Biochemist: A leucine sits in a loop of our target, a DUF2505 domain-containing protein from Actinomycetes, and a 90-residue minibinder gathers several side chains around it.

The target sequence is: MMWGMRFRHELHYDAAPAAVFEMLADAAFREAACAAQDVISAEVTLERDGNGFTLSVDQEQRTDDLPSFARTFAGASTRAIQRETWTDTTGGTLQIDTPGKPSTLKGTITLRPEGSGTVEIVELEIKVKLPLIGGKLEHLLADKVTAGMDAEHGVGVEYLAGR

The starting binder is: SSEELRARVKELIAEIKQLMAEYKAGNKEERKELVKQLVERVDELTDVGDEALEAAKDDPEVYKEVDELLDNIYSEIVIFNNNYILPELQ

Predicted structure:
């Protein structure tokens, strides 16, 4: 029996939650975040719906910076489909699928006030359904997710400062 | 020490390779027990391997040696999963 890995990462912004929400609900921001991650290609689809939005980011990711064993698992490139569903401005669900790979990432995004700013809290369960080495791959995925979120954070700081 | 950690890494690699060979030759009941042993050895290898890399972080030649040993066995385990473990689970 294989257990998934629990993941938590916090991103801190010097902007009010409403401004951070509007940034996350802006397709242009999402496109810039993808570009900052140096992906092969990305297709962003975002639709406002009631007080929230839905997001789909269908991207092809490079694997040439991974250790050799991880490239054996991942292949020459990896398709990742990120889906978010926000029913209000305080948070939503997050899922990242990798078609053809035995890995799933699933969880939540929450925005909370922090003084005059905002903390964005991302919590995921990361599962790689491979016996023996799944745990090592889960940690590698967690590192990659953290790096991508930190790159997105950098874009977000500039986005919010330019407003 | 770095030398002791590298020696343990090599011991674990040899044990894992032996267990994988026994799995390939084994029947259904033998394979169930061998998977448990493989899980234990691979779990230890990842822990000891990370410690070995940390211990060698300031010695690039040793770091590269350990990194290559680990990458080779991890790749072999991925291939083993694909060719032997995953089909058995289907």
């Amino acid at each position: 029996m294989m257990w998934g890995m629990r993941f938590r990462h916090e991103l801190h912004y010097d902007a009010a939650p409403a401004a951070v929400f509007e940034m996350l609900a802006d397709a242009a921001f999402r496109e810039a975040a993808c570009a900052a991650q140096d992906v092969i290609s990305a297709e962003v689809t975002l639709e406002r719906d009631g007080n929230g939005f839905t997001l789909s980011v269908d991207q092809e990711q490079r694997t040439d910076d991974l250790p050799s064993f991880a490239r054996t698992f991942a292949g020459a490139s990896t398709r990742a489909i990120q889906r978010e569903t926000w029913t209000d401005t305080t948070g939503g669900t997050l899922q990242i699928d990798t078609p053809g790979k035995p890995s799933t990432l699933k969880g939540t995004i929450t925005l909370r006030p922090e003084g005059s700013g905002t903390v964005e809290i991302v919590e995921l369960e990361i599962k790689v359904k491979l016996p023996l080495i799944g745990g090592k791959l889960e940690h590698l995925l967690a590192d990659k997710v953290t790096a991508g979120m930190d790159a997105e954070h950098g874009v977000g700081v500039e986005y919010l400062a330019g407003r | 020490s770095s030398e002791e950690l590298r020696a343990r890494v090599k011991e674990l690699i040899a044990e894992i390779k032996q267990l994988m060979a026994e799995y390939k030759a084994g029947n259904k009941e033998e394979r169930k027990e061998l998977v448990k042993q493989l899980v234990e050895r691979v779990d230890e290898l990842t822990d000891v391997g990370d410690e070995a890399l940390e211990a060698a972080k300031d010695d690039p030649e040793v770091y590269k040696e350990v990194d290559e040993l680990l990458d080779n066995i991890y790749s072999e385990i991925v291939i083993f999963n694909n060719n032997y473990i995953l089909p058995e689970l289907q």

How do they meet?

Structural biologist: All the structures and binding outcomes here are computed predictions, and none comes from an assay. That leucine is target Leu132, touched by binder Leu38 and Val42 from helix 2 and Ile77, Phe80 and Asn81 from helix 3. Helix 3 also lies against target Phe69, Thr72 and Phe73, while binder Asp50 forms a salt bridge with target Lys136.

Biochemist: The first step edits binder helix 3 with Ile79Val, Ile85Val and Leu89Val. What happens?

Structural biologist: Ile85 rests on target Pro131, while Ile79 and Leu89 only graze target Thr72 and Pro131, respectively. The set is predicted to be neutral, so the starting design stays. The binder shifts, but Val85 still reaches that proline, and the other two positions probably have little contact to lose.

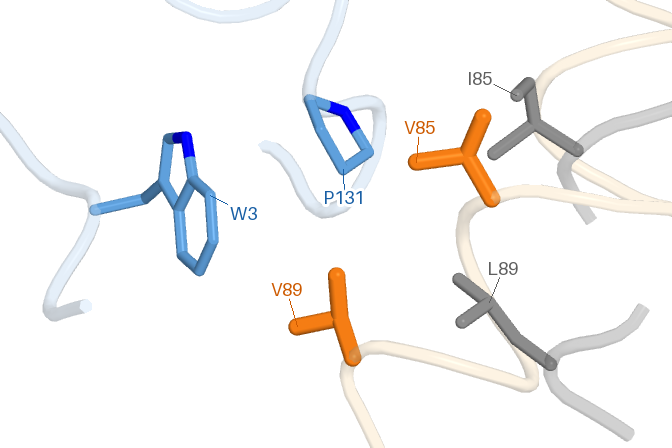
Ile85Val and Leu89Val near target Trp3 and Pro131, with old side chains gray, new ones orange and target residues blue. Dashes in these pictures mark polar contacts in a single prediction; the discussion ignores those that don't recur across predictions.

Biochemist: What about Val42Ile with Tyr74Leu?

Structural biologist: Val42 touches target Leu132, and Tyr74, on helix 3, spans target Phe69, Ile133 and Lys136. Predicted binding is weaker. The variant cannot be placed reliably on the target, so contacts offer no explanation.

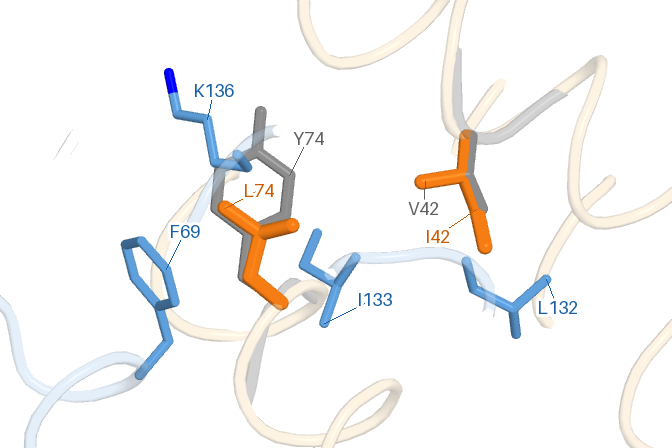
Tyr74Leu and Val42Ile, laid onto the earlier pose, with target Phe69, Leu132, Ile133 and Lys136.

Biochemist: And Leu38Phe, Val42Ile and Ile79Met together?

Structural biologist: Leu38 and Val42 both lean on target Leu132, and Ile79 skims target Thr72. This combination is predicted to be deleterious. Phe38 and Ile42 keep the leucine contact, Ile42 adds target Ile133, and Met79 has no lasting partner. The extra bulk may move the binder, whose salt bridge to target Lys136 passes from Asp50 to Asp47.

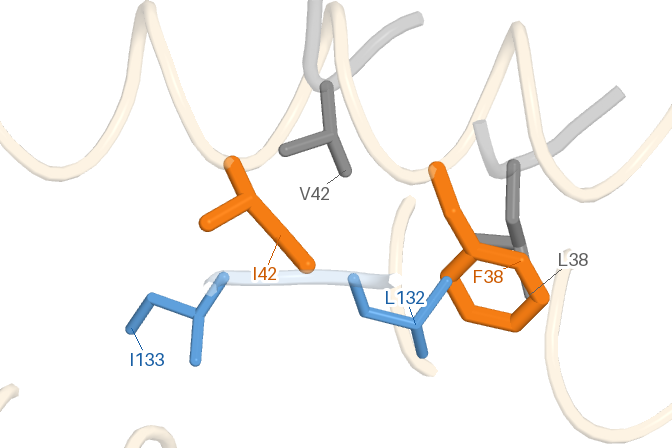
Val42Ile and Leu38Phe beside target Leu132 and Ile133.

Biochemist: How do Val39Gln and Ser75Glu fare?

Structural biologist: Val39, on helix 2, hardly reaches target Leu132. Ser75, on helix 3, touches target Phe69 and hydrogen-bonds to its backbone. Predicted binding is stronger, and both edits enter the best design so far. Gln39 contacts target Met1 and Leu132 and hydrogen-bonds to the leucine's backbone. Glu75 stays against target Phe69 and bonds to target Ser68. Longer polar side chains seem to reach useful partners, though neither edit is tested alone.

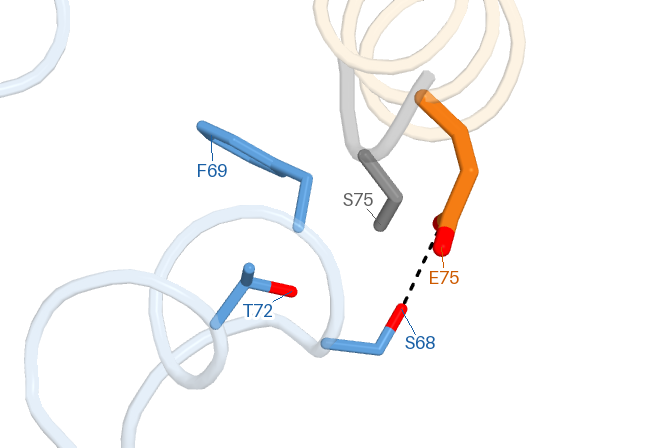
Ser75Glu with target Ser68, Phe69 and Thr72.

Biochemist: From that design, what does Asp50Trp do?

Structural biologist: Asp50, on helix 2, pairs with target Lys136 and now also hydrogen-bonds to target His139. With the edit, predicted binding is much weaker. Trp50 lies against the histidine but makes neither polar interaction, which suggests that a large ring cannot replace a well-placed negative charge.

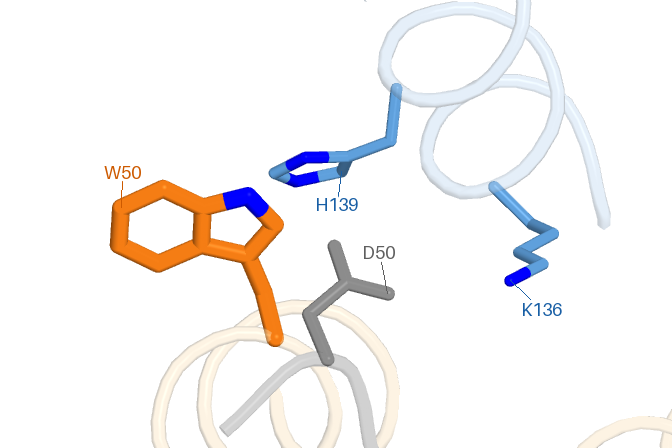
Asp50Trp beside target Lys136 and His139.

Biochemist: What about Tyr74Leu by itself?

Structural biologist: In the best design so far, Tyr74 contacts target Phe69 and Lys136. The edit is predicted to be deleterious. Leu74 keeps only the phenylalanine, the pose shifts, and binder Asp50 loses both polar interactions. Leucine may be too short to fill the space an aromatic ring covers.

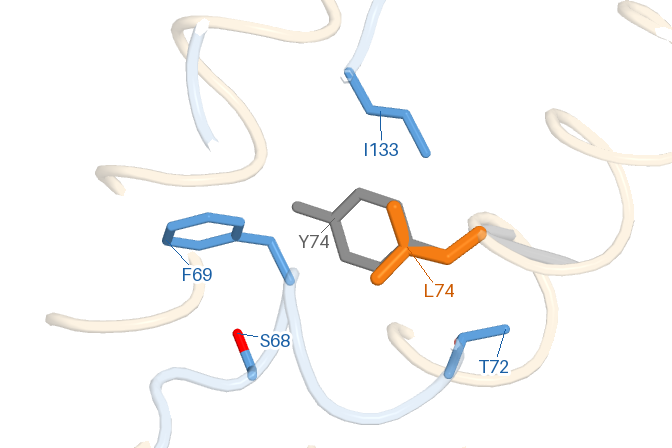
Tyr74Leu, with the old binder laid onto the new pose, near target Ser68, Phe69, Thr72 and Ile133.

Biochemist: And Asp47Leu, on helix 2?

Structural biologist: Asp47 only brushes target His139. Predicted binding is essentially unchanged, and the edit is not kept. Leu47 finds no steady partner, so this position appears peripheral in this pose.

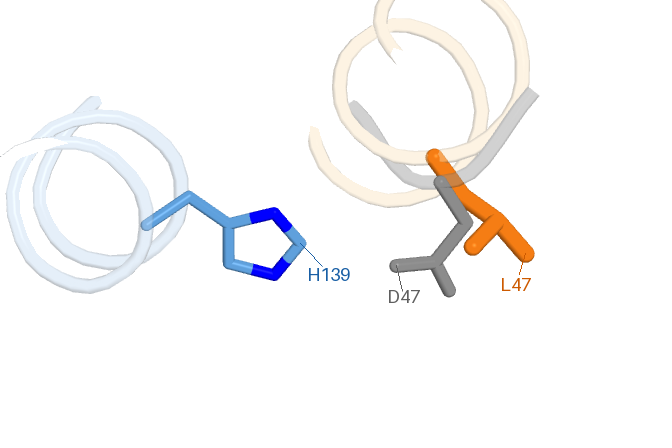
Asp47Leu near target His139.

Biochemist: The next step pairs Ile77Arg with Phe80Glu. What follows?

Structural biologist: Both original residues press against target Leu132, and Ile77 also meets target Ile133. The pair is predicted to be strongly deleterious. The binder adopts a different pose, with neither new residue holding a contact. Charged groups are costly to bury, which probably makes them a poor match for this nonpolar patch.

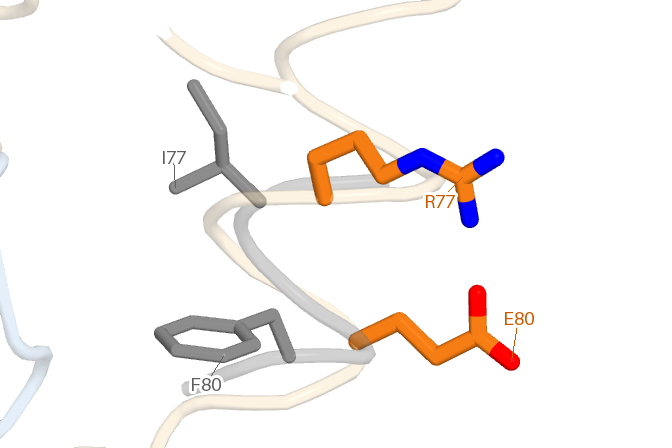
Ile77Arg and Phe80Glu, with the old binder laid onto the new pose and no target residue close enough to draw.

Biochemist: What of Ile77Trp with Ile85Met?

Structural biologist: Ile77 sits against target Leu132 and Ile133, and Ile85 against target Pro131. Here predicted binding is far weaker. Trp77 retains only the leucine, Met85 loses the proline, and the binder shifts. Hydrophobic character alone is apparently not enough without a matching shape, though either edit could be responsible.

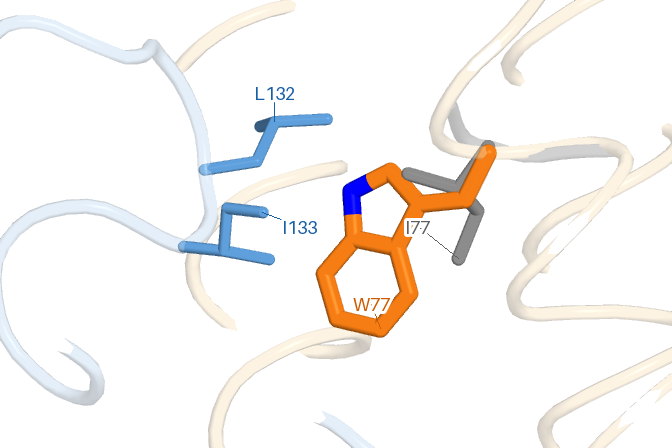
Ile77Trp, with the old binder laid onto the new pose, beside target Leu132 and Ile133.

Biochemist: How does Tyr74Trp compare?

Structural biologist: It replaces the ring touching target Phe69 and Lys136, and is predicted to be neutral, so tyrosine stays. Trp74 contacts target Phe69 and Ile133. In the shifted pose, binder Asp50 loses its polar interactions while binder Thr46 gains a hydrogen bond to target Lys136. Gains plausibly offset losses, with a large aromatic ring serving where leucine does not.

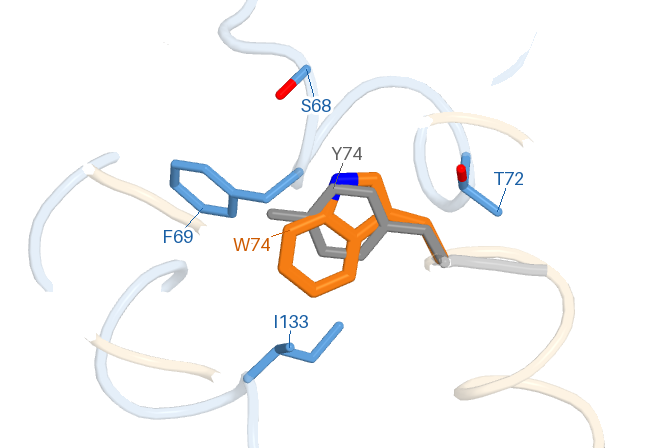
Tyr74Trp, with the old binder laid onto the new pose, near target Ser68, Phe69, Thr72 and Ile133.

Biochemist: And Ile85Val on its own?

Structural biologist: Ile85 rests on target Pro131. Shortening it is predicted to be beneficial, and Val85 joins the best design so far. It keeps the proline contact, while target Ile133 trades binder Ile77 for binder Tyr74. These small changes do not clearly explain the gain. In the first step, the accompanying edits or the different background may mask it.

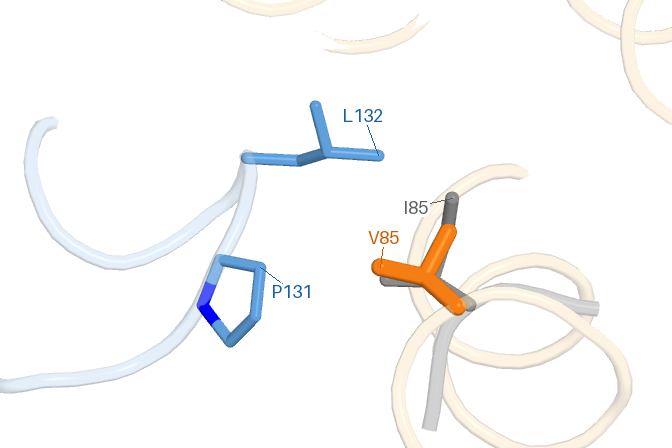
Ile85Val with target Pro131 and Leu132.

Biochemist: What comes of Thr46Val, Val62Ile and Glu75Gln?

Structural biologist: Thr46, on helix 2, touches target Lys136 and His139. On helix 3, Glu75 touches target Phe69, and Val62 has no stable contact. Predicted binding becomes weaker. All three positions keep the same contacts or lack of them, so the cause is unclear.

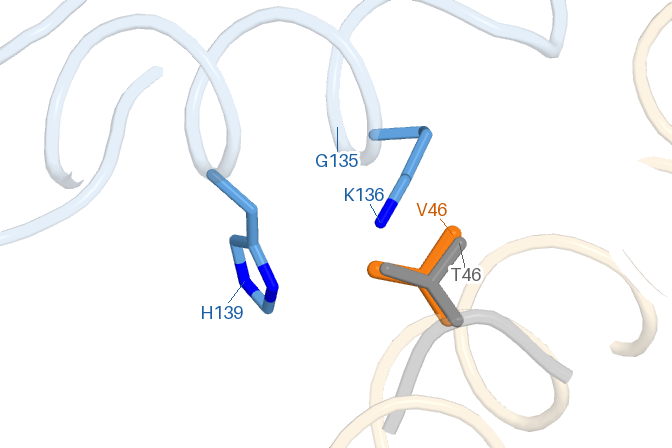
Thr46Val beside target Gly135, Lys136 and His139.

Biochemist: What about Phe80Tyr and Asn81Trp?

Structural biologist: Phe80 meets target Leu132, while Asn81 now touches target Pro131 and hydrogen-bonds to its backbone. These edits are predicted to be deleterious. Tyr80 loses its contact, and Trp81 covers both loop residues, but binder Val85 and Leu86 come off the proline. The bulky indole may be crowding out its neighbors.

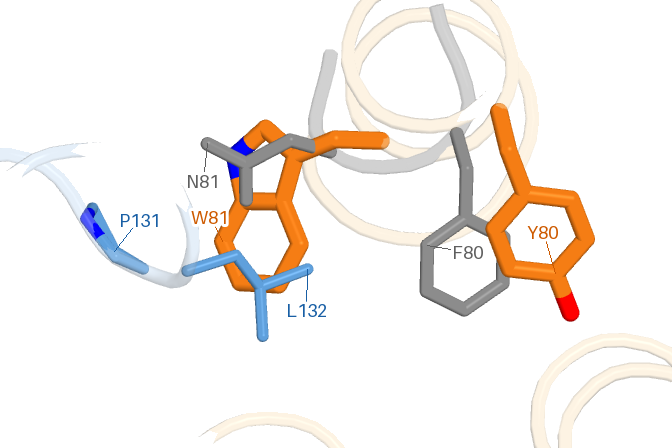
Asn81Trp and Phe80Tyr near target Pro131 and Leu132.

Biochemist: And Thr46Val with Val78Leu and Asn81Ala?

Structural biologist: Thr46 contacts target Lys136 and His139, Val78 on helix 3 contacts target Phe69 and Phe73, and Asn81 bonds to the backbone of target Pro131. Predicted binding is stronger, so all three pass into the best design so far. Val46 keeps the lysine, Leu78 reaches target Thr72, Phe73 and Ile133, and Ala81 nestles against target Leu130, Pro131 and Leu132. Binder Leu38 and Val42 regain target Leu132, though binder Asp50 loses its bond to target His139. A small residue at the loop and a longer one nearby may seat the helix more snugly, but no single edit can take the credit.

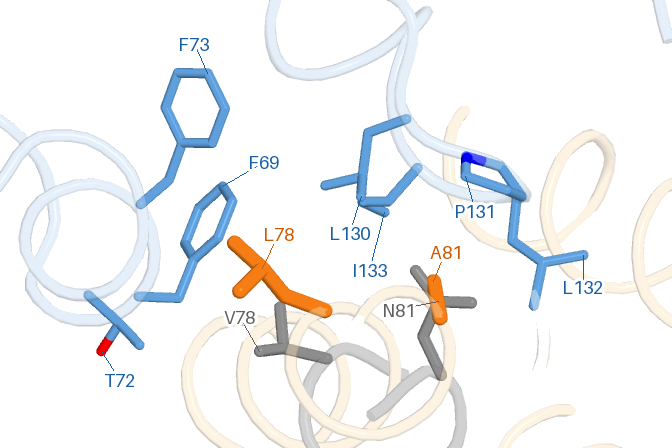
Val78Leu and Asn81Ala with target Phe69, Thr72, Phe73 and Leu130 through Ile133.

Biochemist: What do Asp71His and Val85Tyr do there?

Structural biologist: Asp71, on helix 3, hydrogen-bonds to the backbone of target Ser68 and Phe69, and Val85 touches target Pro131. The step is predicted to be severely deleterious. His71 merely grazes target Thr72, while Tyr85 contacts target Pro131 and Leu132. The pose shifts and binder Asp50 loses its salt bridge. Lost backbone bonds and added bulk at the loop could both contribute.

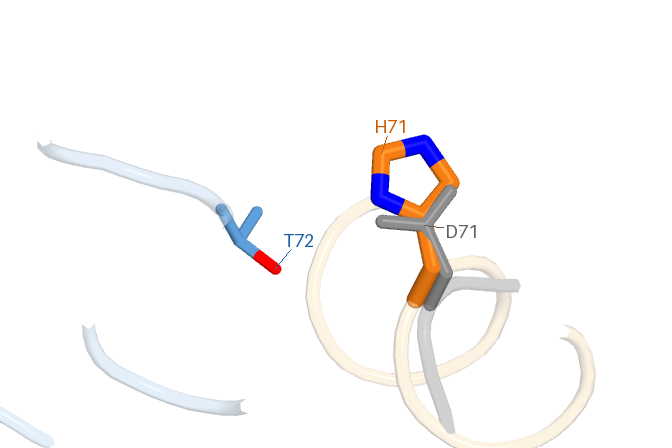
Asp71His, with the old binder laid onto the new pose, near target Thr72.

Biochemist: How about Val46Asn, Asp50Glu and Asp71Trp?

Structural biologist: Val46 leans on target Lys136, Asp50 pairs with its charge, and Asp71 holds the backbone of target Ser68 and Phe69. Predicted binding ends up much weaker. Asn46 scarcely reaches the lysine, and Glu50 only skims target His139. Trp71 lies against target Pro67, Phe69 and Leu140 without the hydrogen bonds. New packing seemingly fails to repay the lost polar interactions, and keeping the negative charge does not preserve the salt bridge in this combination.

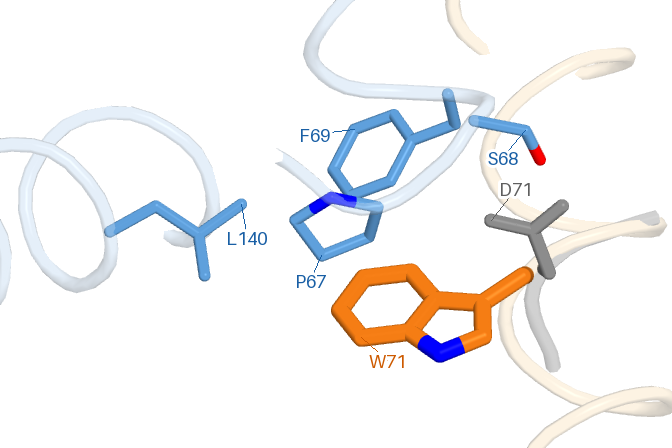
Asp71Trp with target Pro67, Ser68, Phe69 and Leu140.

Biochemist: And Leu38Lys with Ala81Val?

Structural biologist: Leu38 touches target Leu132, and Ala81 fits against target Leu130, Pro131 and Leu132. Together the edits are predicted to be highly deleterious. Lys38 keeps its contact, but Val81 loses target Leu130, and binder Glu75 loses a hydrogen bond to target Thr72. Branched valine may fit the loop poorly, or lysine's charge may sit badly beside the leucine. The step does not separate them.

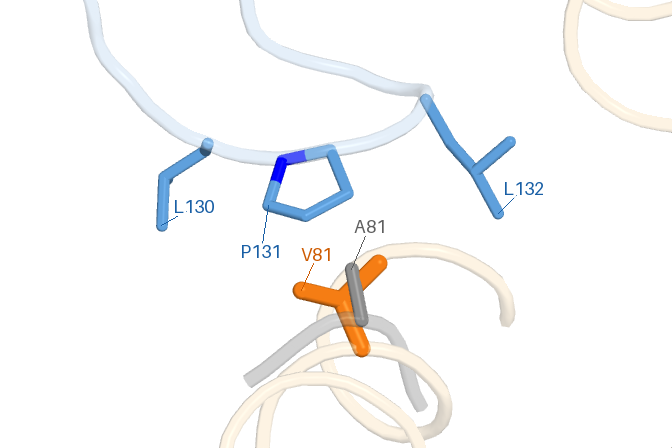
Ala81Val beside target Leu130, Pro131 and Leu132.

Biochemist: Which design is best overall?

Structural biologist: The one carrying Val39Gln, Thr46Val, Ser75Glu, Val78Leu, Asn81Ala and Ile85Val. Its predicted binding is far stronger than the starting design's, and its interface is modelled with confidence.

Its sequence is: SSEELRARVKELIAEIKQLMAEYKAGNKEERKELVKQLQERVDELVDVGDEALEAAKDDPEVYKEVDELLDNIYEEILIFANNYVLPELQ

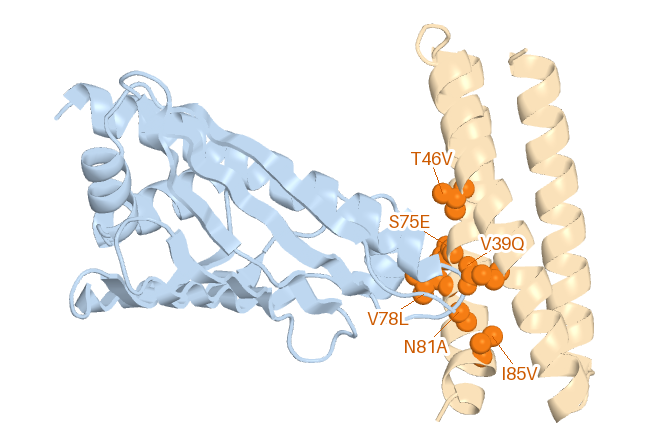
The whole final complex, with the target pale blue, the binder pale orange and side chains that differ from the start as orange spheres.

Biochemist: So what does this target want from a binder?

Structural biologist: The predictions favor a closely fitted nonpolar surface around the target stretch from Leu130 to Ile133. Binder Leu38, Val42, Ile77 and Phe80 surround target Leu132, binder Leu78 reaches target Phe73, and the binder's small Ala81 and Val85 sit against target Pro131. At binder position 74, they favor an aromatic ring against target Phe69.

Around that core, they favor polar groups with suitable reach: binder Asp50 for target Lys136, binder Asp71 for the backbone of target Ser68 and Phe69, binder Gln39 for the backbone of target Leu132, and binder Glu75 near target Thr72.

They disfavor charges at binder positions 38, 77 and 80, larger side chains at 77, 81 and 85, and replacing either anchoring aspartate. Single edits support the preferences at 50, 74 and 85, while the others are inferred from combined edits and modelled contacts.